# Reading a binder's interface on chorismate mutase

What does a small protein need in order to hold on to chorismate mutase? The target here is the enzyme from Clostridia, possibly one domain of it; chorismate mutase converts chorismate to prephenate on the route to phenylalanine and tyrosine. The binder is a 90-residue minibinder. All structures and all effects on binding are computed, taken from how a structure prediction model scores the interface, and none has been measured.

Target sequence: MEMQVRGIRGAITIDEDNKSQVLDATQELLTAMQAANGFLPEDIASVLFTVTPDVRSAFPAEAARLMGWEQVPLLCFQEIEVPGALPRCIRVLIHINTDKPQESIKHIYLGQARSLRPDLSD

Starting design: GLPDENTVLIEFSGGTYVYIKPRIFLRNFDLIADFLEDYIRKGNKATVVFPIKDYLEGEEAEEDKKDLEEIRERLKERLKDVPLNIEIVR

Co-folded model of the target and the binder:
């Protein structure tokens, strides 16, 4: 089977902006994304994090470092501020090299972020 | 760097590692177990390492130790039909 690049979306919310919640929530989200899609850190081309403006106690990327993703390229961004958007939200986009078809990719939405699931199968 | 707390380490073929907090492992147990089973059935090797740090004390450390024991027992039963390696390191 041919290897291709696939994107995996994830999102999670936290209850309060503090370092332990940012890192724990991000570790849980990344663990679920990895386990559900069956990739290793060496398969990852990039990880892009966004946080809503009300999250500023830690870089979510630190969670990936704590999980041992040492050679994985990581970037953190502040998400655009849209009135009415879900607060205290951490979003992740992971690009992996894989032979999986696009329709088999499992996107992961946890906590209050489950409301962000678009027209995707669970 | 290694976390200064009890964690589960998974070593994959080729020496790649992942560290997972015990409570996160338990909350995602079925997903992680399914991944490991599929990985091993495809001909790969995986080792789950329980580096028990007895010098760590307090409520969090004791909760982690209980969670580590639960993970180990559940993995043994769930993955008994595949050659998963389980190690305990102090």
């Amino acid at each position: 089977m041919e290897m291709q690049v696939r994107g995996i979306r994830g999102a999670i919310t936290i209850d309060e902006d503090n370092k332990s919640q940012v890192l724990d929530a991000t570790q849980e989200l990344l663990t679920a994304m990895q386990a559900a899609n069956g990739f290793l850190p060496e398969d990852i081309a990039s990880v892009l994090f966004t946080v809503t403006p009300d999250v500023r106690s830690a870089f979510p990327a630190e969670a990936a470092r704590l999980m041992g993703w040492e050679q994985v390229p990581l970037l953190c961004f502040q998400e655009i501020e849209v009135p009415g958007a879900l607060p205290r939200c951490i979003r992740v986009l992971i690009h992996i090299n894989t032979d999986k078809p696009q329709e088999s990719i499992k996107h992961i939405y946890l906590g209050q972020a489950r409301s962000l699931r678009p027209d995707l199968s669970d | 760097g290694l976390p200064d707390e009890n964690t589960v380490l998974i070593e994959f073929s080729g020496g790649t590692y992942v560290y997972i907090k015990p409570r996160i492992f338990l909350r995602n147990f079925d997903l992680i177990a399914d991944f490991l089973e599929d990985y091993i059935r495809k001909g790969n090797k995986a080792t789950v390492v329980f580096p028990i740090k007895d010098y760590l004390e307090g409520e969090e450390a004791e909760e982690d130790k209980k969670d580590l024991e639960e993970i180990r027992e559940r993995l043994k039963e769930r993955l008994k039909d595949v050659p998963l390696n389980i190690e305990i390191v102090r």

How does the starting design sit? It lays two strands and one helix against the target. On strand 1, the binder's Phe12 rests on the target's Leu40. On strand 2, Thr16 and Val18 lie against the target's Pro41, Thr16 also hydrogen-bonds to Glu42, and Tyr19 pairs backbone to backbone with Met67. In the loop that follows, Lys21 forms a salt bridge with the target's Asp24. Helix 1 then runs along the target's helical surface: Ile24, Arg27, Asn28, Leu31 and Ile32 face the stretch from Gln27 to Ala36, with Arg27 in a salt bridge to Glu28. Further along, Phe35 and Tyr39 reach the loop around Gly38 and Leu40. This design is the first baseline, and each mutant is judged against the baseline of its moment.

## Large side chains around Leu40

What if the phenylalanine at position 35, on helix 1, becomes a small polar threonine, F35T? Predicted binding is strongly reduced, and the baseline stays. Phe35 had been lying against the target's Ala35, Gly38 and Leu40. With Thr35 the model no longer settles on a pose it trusts, so there are no new contacts to read. The likely reason is lost size and greasiness where the target offers a nonpolar surface.

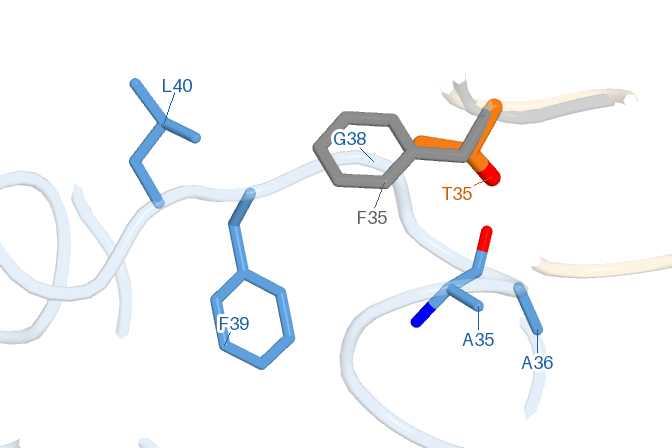
Close-up of F35T laid onto the starting design's pose, with the old side chain in gray, the new one in orange and the target's Ala35, Ala36, Gly38, Phe39 and Leu40 in blue. Each close-up shows one of several predicted models, with close polar atoms joined by dashes; the text goes by what most predictions agree on, which may be fewer bonds.

Can strand residues be exchanged for flexible ones? Take F12M + Y19K, one mutation on strand 1 and one on strand 2. Predicted binding is reduced, and the baseline is kept. Met12 still rests on the target's Leu40, as Phe12 did. Lys19 keeps the backbone pairing with Met67 and lies against that residue, but gives up Tyr19's contact with Gly68, which the binder's Tyr17 takes over. The contacts are nearly all preserved, so they do not explain the drop, and this mutant alone cannot say which mutation causes it.

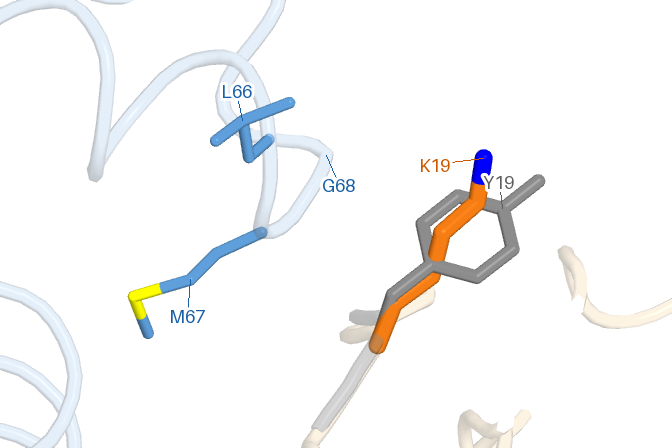
Close-up of Y19K, with the target's Leu66, Met67 and Gly68 drawn.

Does it help to move an aromatic ring along helix 1, adding one at position 31 and removing one at position 39, as in L31F + Y39L? Predicted binding is strongly reduced, so the baseline does not change. Leu31 had touched the target's Ala32 and Ala36; Phe31 shifts to Ala35 and Ala36. Leu39 still meets Leu40, as Tyr39 did. Elsewhere Val18 lets go of Pro41, while Phe12 takes up contact with Pro41, Thr16 with Glu42 and Tyr17 with Gly68. Perhaps the bulkier Phe31 disturbs the fit against those small alanines, though the two mutations are not separated.

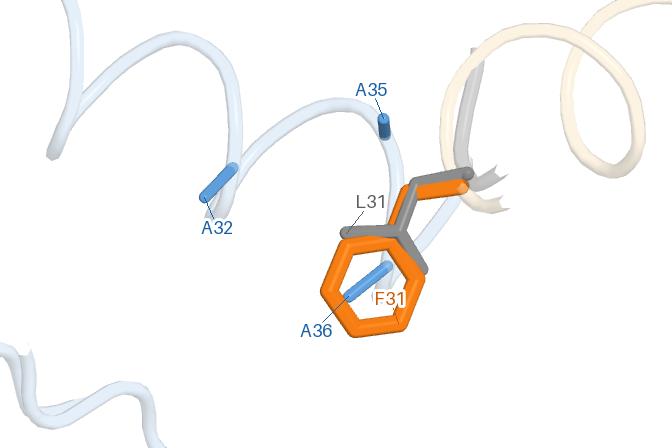
Close-up of L31F, with the target's Ala32, Ala35 and Ala36 drawn.

## Strand 2 beside Pro41 and Met67

How much can one modest side chain in the middle of strand 2 matter? V18A trims valine to alanine. Predicted binding is strongly reduced, and the baseline remains. Val18 had rested on the target's Pro41; Ala18 makes only slight contact with Gln34 and Met67. Around it, Tyr17 gains Gly68 and Tyr19 loses it. The mutation stands alone here, so the loss belongs to it, probably because alanine is too small to cover the nonpolar surface that valine covered.

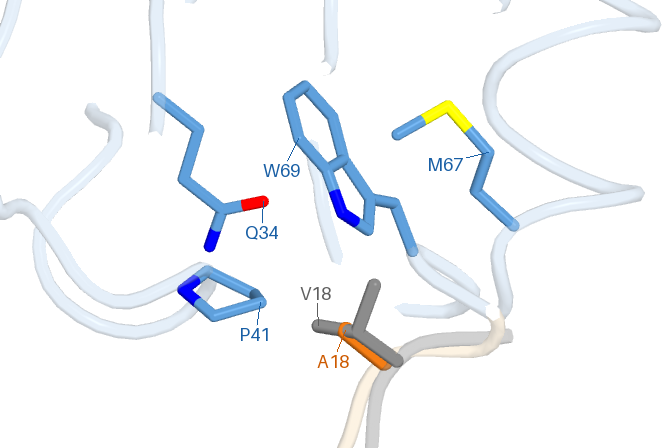
Close-up of V18A, with the target's Gln34, Pro41, Met67 and Trp69 drawn.

Then what of a side chain close to valine in size but more polar? In F12L + V18T, threonine takes position 18 while leucine replaces phenylalanine on strand 1. Predicted binding is strongly reduced, and the baseline is unchanged. Leu12 only grazes the target's Leu40, where Phe12 had rested firmly. Thr18 leaves Pro41 and lies against Met67 instead, and Leu31 gains Ala35. Both sites give up nonpolar character or bulk, which may be the cause, but the share of each remains open.

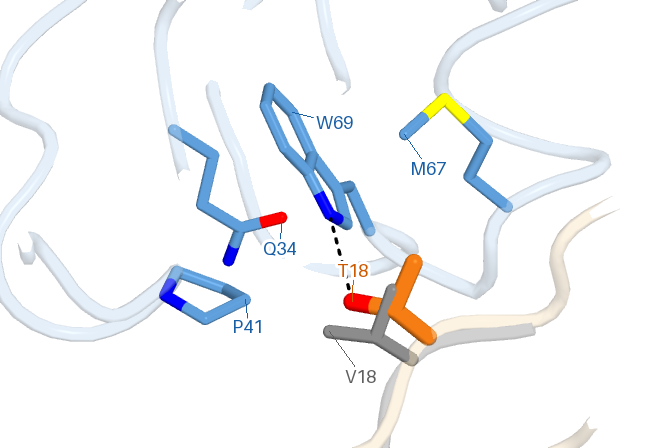
Close-up of V18T, with the target's Gln34, Pro41, Met67 and Trp69 drawn.

Does the hydroxyl group of Tyr19, next along the strand, do any work? Y19F removes it and leaves the ring. Predicted binding is unchanged, and the baseline carries on as it was. Phe19 keeps everything Tyr19 had: the backbone pairing with the target's Met67 and the contact with Met67 and Gly68. The hydroxyl group made no listed hydrogen bond to the target, so its absence plausibly costs nothing.

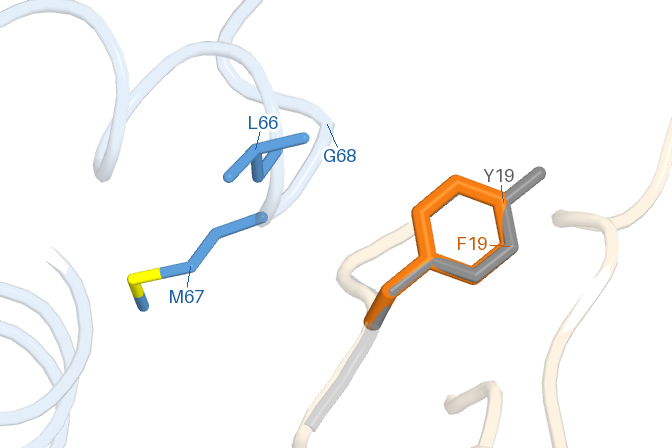
Close-up of Y19F, with the target's Leu66, Met67 and Gly68 drawn.

## Strand 2 and helix 1 together

Position 35 has been tried with a small side chain; what about another aromatic one? Y17T + F35Y puts tyrosine there and shortens strand 2's Tyr17 to threonine. Predicted binding is essentially unchanged, and the baseline stays. Tyr17 had only light contact with the target's Pro41, Met67 and Gly68, and Thr17 keeps a light touch on the last two. Tyr35 remains on Ala35 and Gly38, trades Leu40 for Gln34, and its side chain hydrogen-bonds to the backbone of Phe39. Keeping an aromatic ring at position 35 may be what preserves the fit, although two mutations could also offset each other.

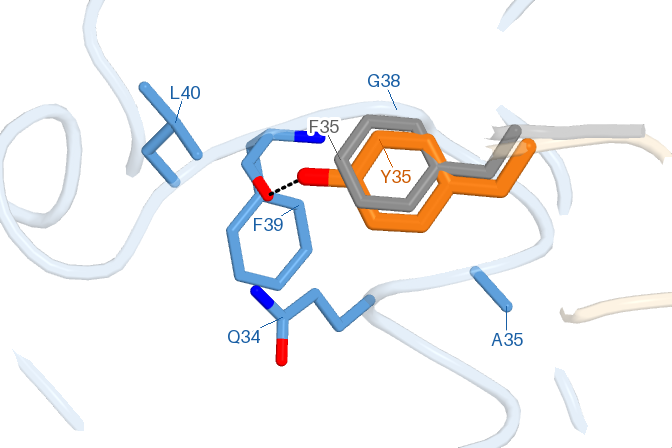
Close-up of F35Y, with the target's Gln34, Ala35, Gly38, Phe39 and Leu40 drawn.

Can helix 1 manage with a shorter side chain at position 32 and a flexible one at position 39, I32V + Y39M? Predicted binding is reduced, and the baseline holds. Ile32 had lain against the target's Thr31; Val32 has only faint contact with Thr31 and Ala35. Met39 stays on Leu40, as Tyr39 had been. Leu31 gains Ala35 and Phe35 gains Gln34, but the binder's Lys42 now sits close to the target's Lys100, a pair of like charges. That repulsion may contribute, and the mutant does not show which mutation matters more.

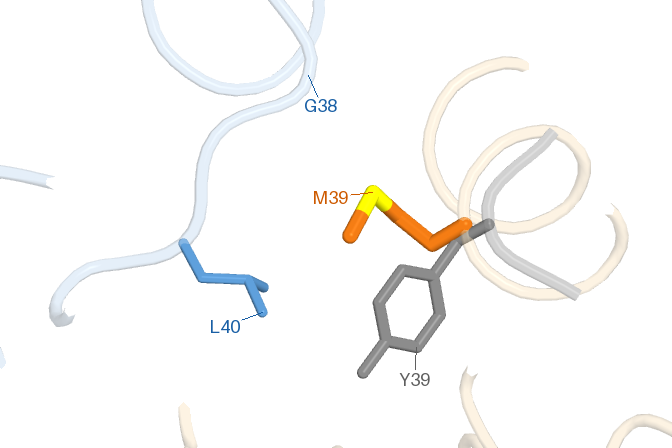
Close-up of Y39M, with the target's Gly38 and Leu40 drawn.

Is there room for a larger, ring-bearing side chain at position 16 on strand 2? T16H tests it. Predicted binding is unchanged, and the baseline is retained. Thr16 had rested on the target's Pro41 and hydrogen-bonded to Glu42. His16 keeps the hydrogen bond and lies against Glu42 rather than Pro41. Val18 loses Pro41, while Leu2 picks up Leu66 and Tyr17 picks up Gly68. Retaining a polar link to Glu42 may help balance these shifts.

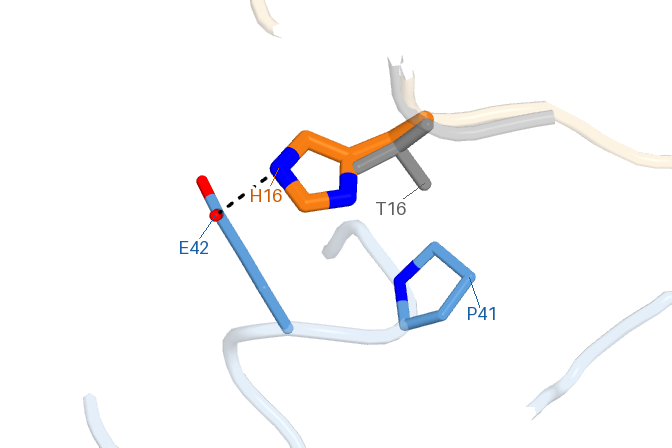
Close-up of T16H, with the target's Pro41 and Glu42 drawn.

What follows when an arginine on helix 1 gives way to an aromatic ring while strand 1 also changes, F12L + R27Y? Predicted binding is strongly reduced, so the baseline is not replaced. Leu12 again only brushes the target's Leu40. Tyr27 still lies against Glu28, but without Arg27's salt bridge. Nearby, Val18 drops Pro41, and Ile20 and Ile24 both drop Thr31. In their place Ile24 meets Asp24, the backbone of Lys21 hydrogen-bonds to Gln27, and the side chain of Asn28 hydrogen-bonds to the backbone of Glu28. Losing a positive charge opposite an acidic residue is a plausible part of the cost, but F12L is there too.

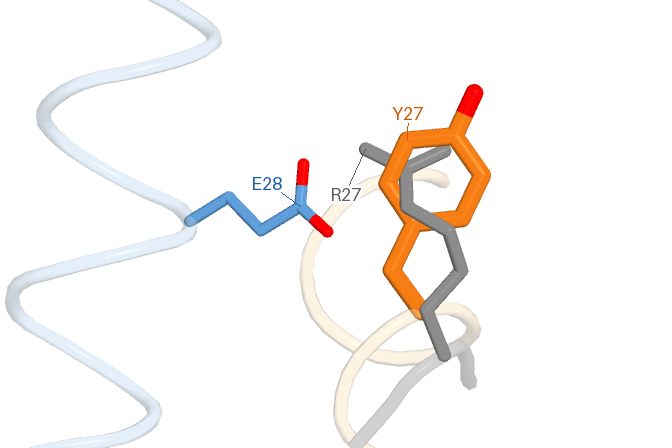
Close-up of R27Y, with the target's Glu28 drawn.

## Position 28, the loops and the far end of helix 1

One turn of helix 1 carries a polar asparagine over the target's helices. Would a large aromatic ring suit that spot, as in N28F? Predicted binding is improved, and the mutant becomes the new baseline. Asn28 had touched the target's Thr31; Phe28 lies instead against Ala32 and Glu28. This mutation is alone, so it earns the credit. The probable reason is that a big nonpolar ring covers more of this surface than asparagine can.

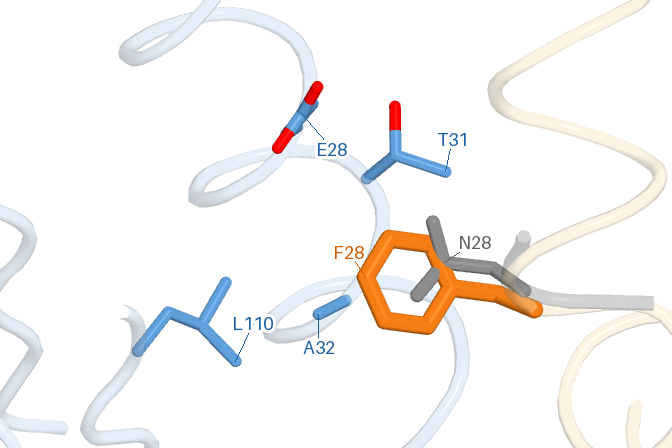
Close-up of N28F, with the target's Glu28, Thr31, Ala32 and Leu110 drawn.

With Phe28 in place, can the loops be reworked? P3W + K21N adds a bulky ring near the start of the chain and swaps a charged loop residue for a neutral one. Predicted binding is reduced, and the Phe28 design remains the baseline. Pro3 had no steady contact with the target, while Trp3 lies on Leu66. Lys21 had a salt bridge with Asp24; Asn21 only skims Gln27. Arg27 gains contact with Glu28. The missing charge pair may outweigh the added ring, though the mutations were not tested apart.

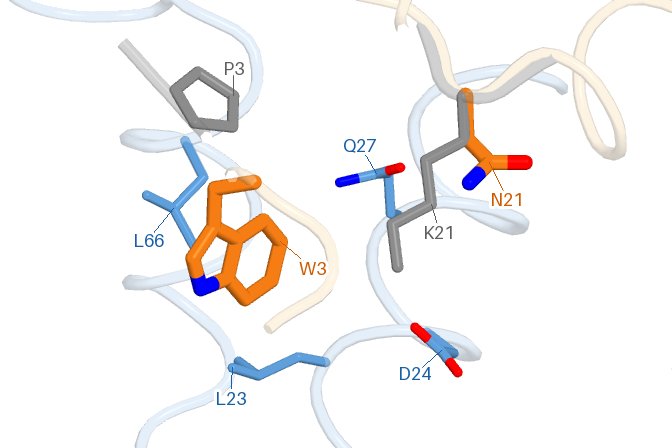
Close-up of P3W and K21N, with the target's Leu23, Asp24, Gln27 and Leu66 drawn.

Lysine at position 19 has been seen only in company. What does Y19K do by itself, now on the Phe28 baseline? Predicted binding is unchanged, and the baseline stays. Lys19 keeps the backbone pairing with the target's Met67 and still lies against it; Gly68 passes from residue 19 to Tyr17. Because the pairing comes from the backbone, it may matter little here which side chain is attached.

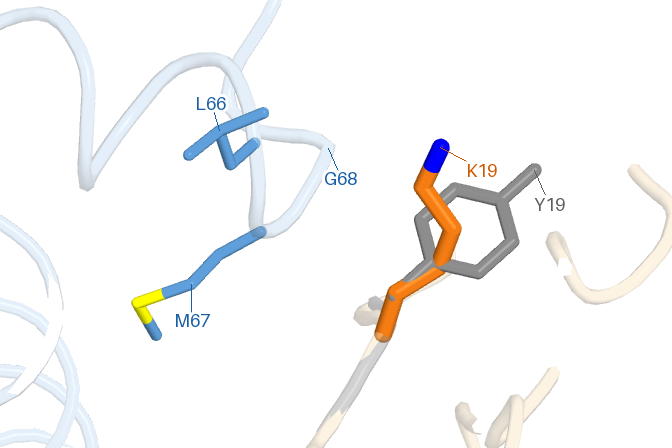
Close-up of Y19K on the Phe28 baseline, with the target's Leu66, Met67 and Gly68 drawn.

And Tyr39, near the end of helix 1: could a long, charged side chain do its job? Y39R asks this of one position alone. Predicted binding is reduced, and the baseline is kept. Arg39 stays on the target's Leu40, and its side chain adds a hydrogen bond to the backbone of Gly38. Ile32 also gains Thr31. On contacts alone this looks like a gain, so they do not explain the result; one possibility is that Leu40 favors an aromatic partner.

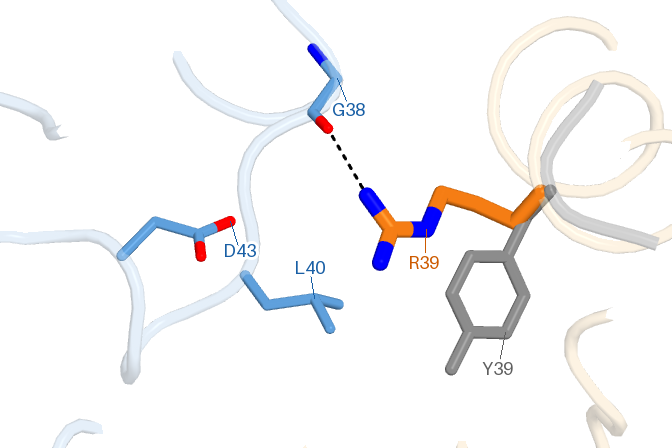
Close-up of Y39R, with the target's Gly38, Leu40 and Asp43 drawn.

## Strand 2 and the surface beyond the interface

What if position 16 gets smaller, while a residue on helix 2, away from the target, becomes aromatic? That is T16S + D67Y. Predicted binding is improved, and the pair joins Phe28 in the new baseline. Ser16 keeps the hydrogen bond to the target's Glu42 but gives up Pro41. Val18 moves from Pro41 to Met67, and Gly68 passes from Tyr19 to Tyr17. Neither Asp67 nor Tyr67 has steady contact with the target. The contacts do not account for the gain, and the two mutations cannot be credited separately.

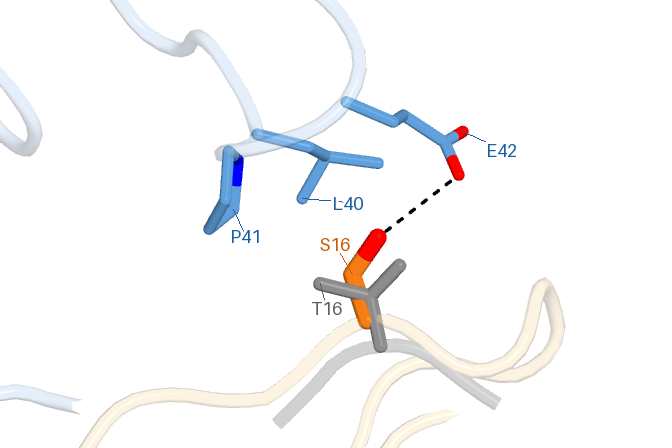
Close-up of T16S, with the target's Leu40, Pro41 and Glu42 drawn.

Does a like-for-like exchange on helix 2 register at all? R74K trades one positive charge for another. Predicted binding is unchanged, and the baseline stands. Neither arginine nor lysine touches the target here, and the charge is the same, so little reason for a change is apparent.

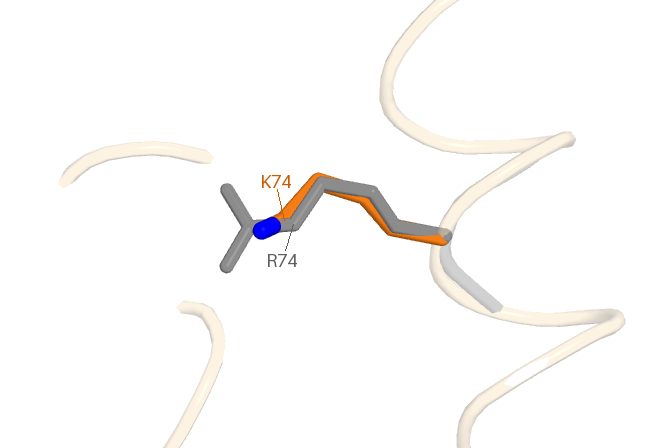
Close-up of R74K, with no target residue near enough to be drawn.

Can the middle of strand 2 turn polar at two neighboring positions, Y17N + V18H? Predicted binding is strongly reduced, and the baseline remains. In this baseline Tyr17 lies against the target's Gly68 and Glu70 and hydrogen-bonds to Glu70; Asn17 has only slight contact with Pro41, Met67 and Gly68. His18 stays on Met67 and adds both contact and a hydrogen bond with Gln34. Ser16 gains Pro41, Tyr19 gains Gly68 and Phe35 gains Leu40, but Ile20 loses Thr31 and Phe35 loses Ala35. The loss of Tyr17's ring and of Val18's compact nonpolar side chain may both weigh, in unknown proportion.

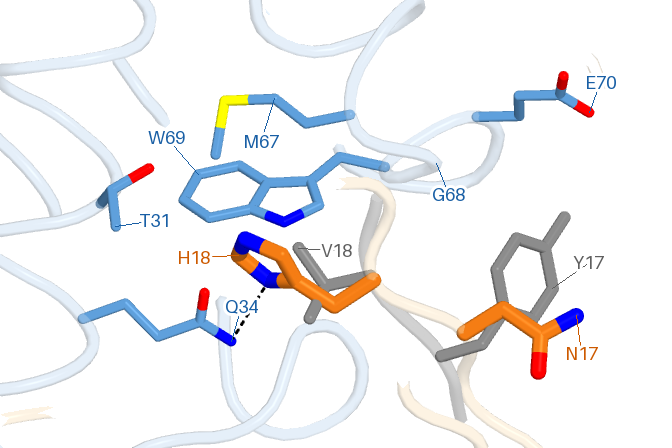
Close-up of Y17N and V18H, with the target's Thr31, Gln34, Met67, Gly68, Trp69 and Glu70 drawn.

What about an acidic loop residue made one carbon shorter, E57D? Predicted binding is unchanged, and the baseline is not altered. Neither glutamate nor aspartate at position 57 has steady contact with the target, and the negative charge is preserved, which fits the quiet result.

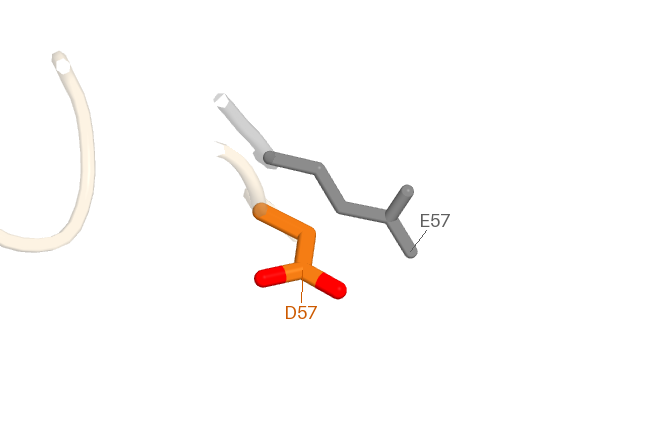
Close-up of E57D, with no target residue near enough to be drawn.

## The complex as a whole

Which design stands at the end? It is the starting design with T16S, N28F and D67Y, and its predicted binding is greatly improved over the start. The model is confident of its interface, where Phe28 now also reaches the target's Leu110 and Arg23 joins Arg27 in salt bridges to Glu28.

Final design: GLPDENTVLIEFSGGSYVYIKPRIFLRFFDLIADFLEDYIRKGNKATVVFPIKDYLEGEEAEEDKKYLEEIRERLKERLKDVPLNIEIVR

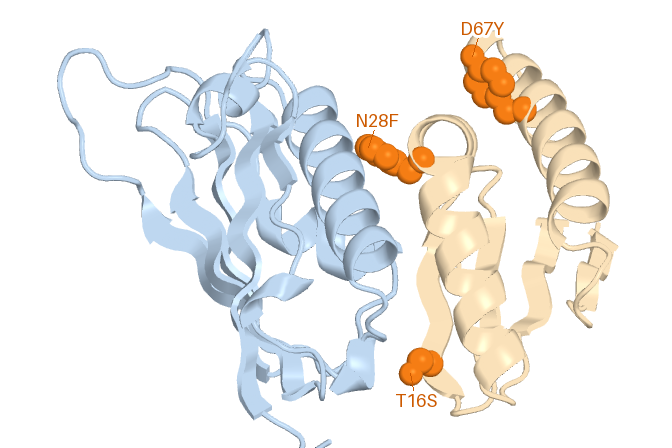
The whole final complex, with the target in pale blue, the binder in pale orange and the side chains that differ from the start as orange spheres.

So what does this target want from a binder? The predictions favor nonpolar and aromatic side chains set between well-placed charges. Position 35 on helix 1 wants an aromatic ring: threonine alone is very costly, while tyrosine is tolerated alongside Y17T. Position 39 favors tyrosine, since arginine alone reduces predicted binding, and leucine and methionine do no better in company. Position 28 rewards a phenylalanine over Ala32.

On strand 2, position 18 wants valine: alanine alone is very costly, and threonine and histidine both appear in strongly reduced pairs. Position 19 is forgiving, because phenylalanine and lysine each keep the backbone pairing with Met67. Position 16 accepts histidine, and serine is part of an improved pair, with Glu42 still in reach each time. On strand 1, phenylalanine at position 12 looks valuable over Leu40, though leucine and methionine were never tried there alone.

The positive charges at positions 21 and 27, facing Asp24 and Glu28, seem worth keeping, with the same caution about paired mutations. What the predictions advise against is shrinking the side chains at positions 18 and 35, and trusting a contact tally alone: Arg39 adds a hydrogen bond and still falls short. Away from the interface, conservative swaps such as R74K and E57D change nothing noticeable, while the part played by Tyr67 remains open.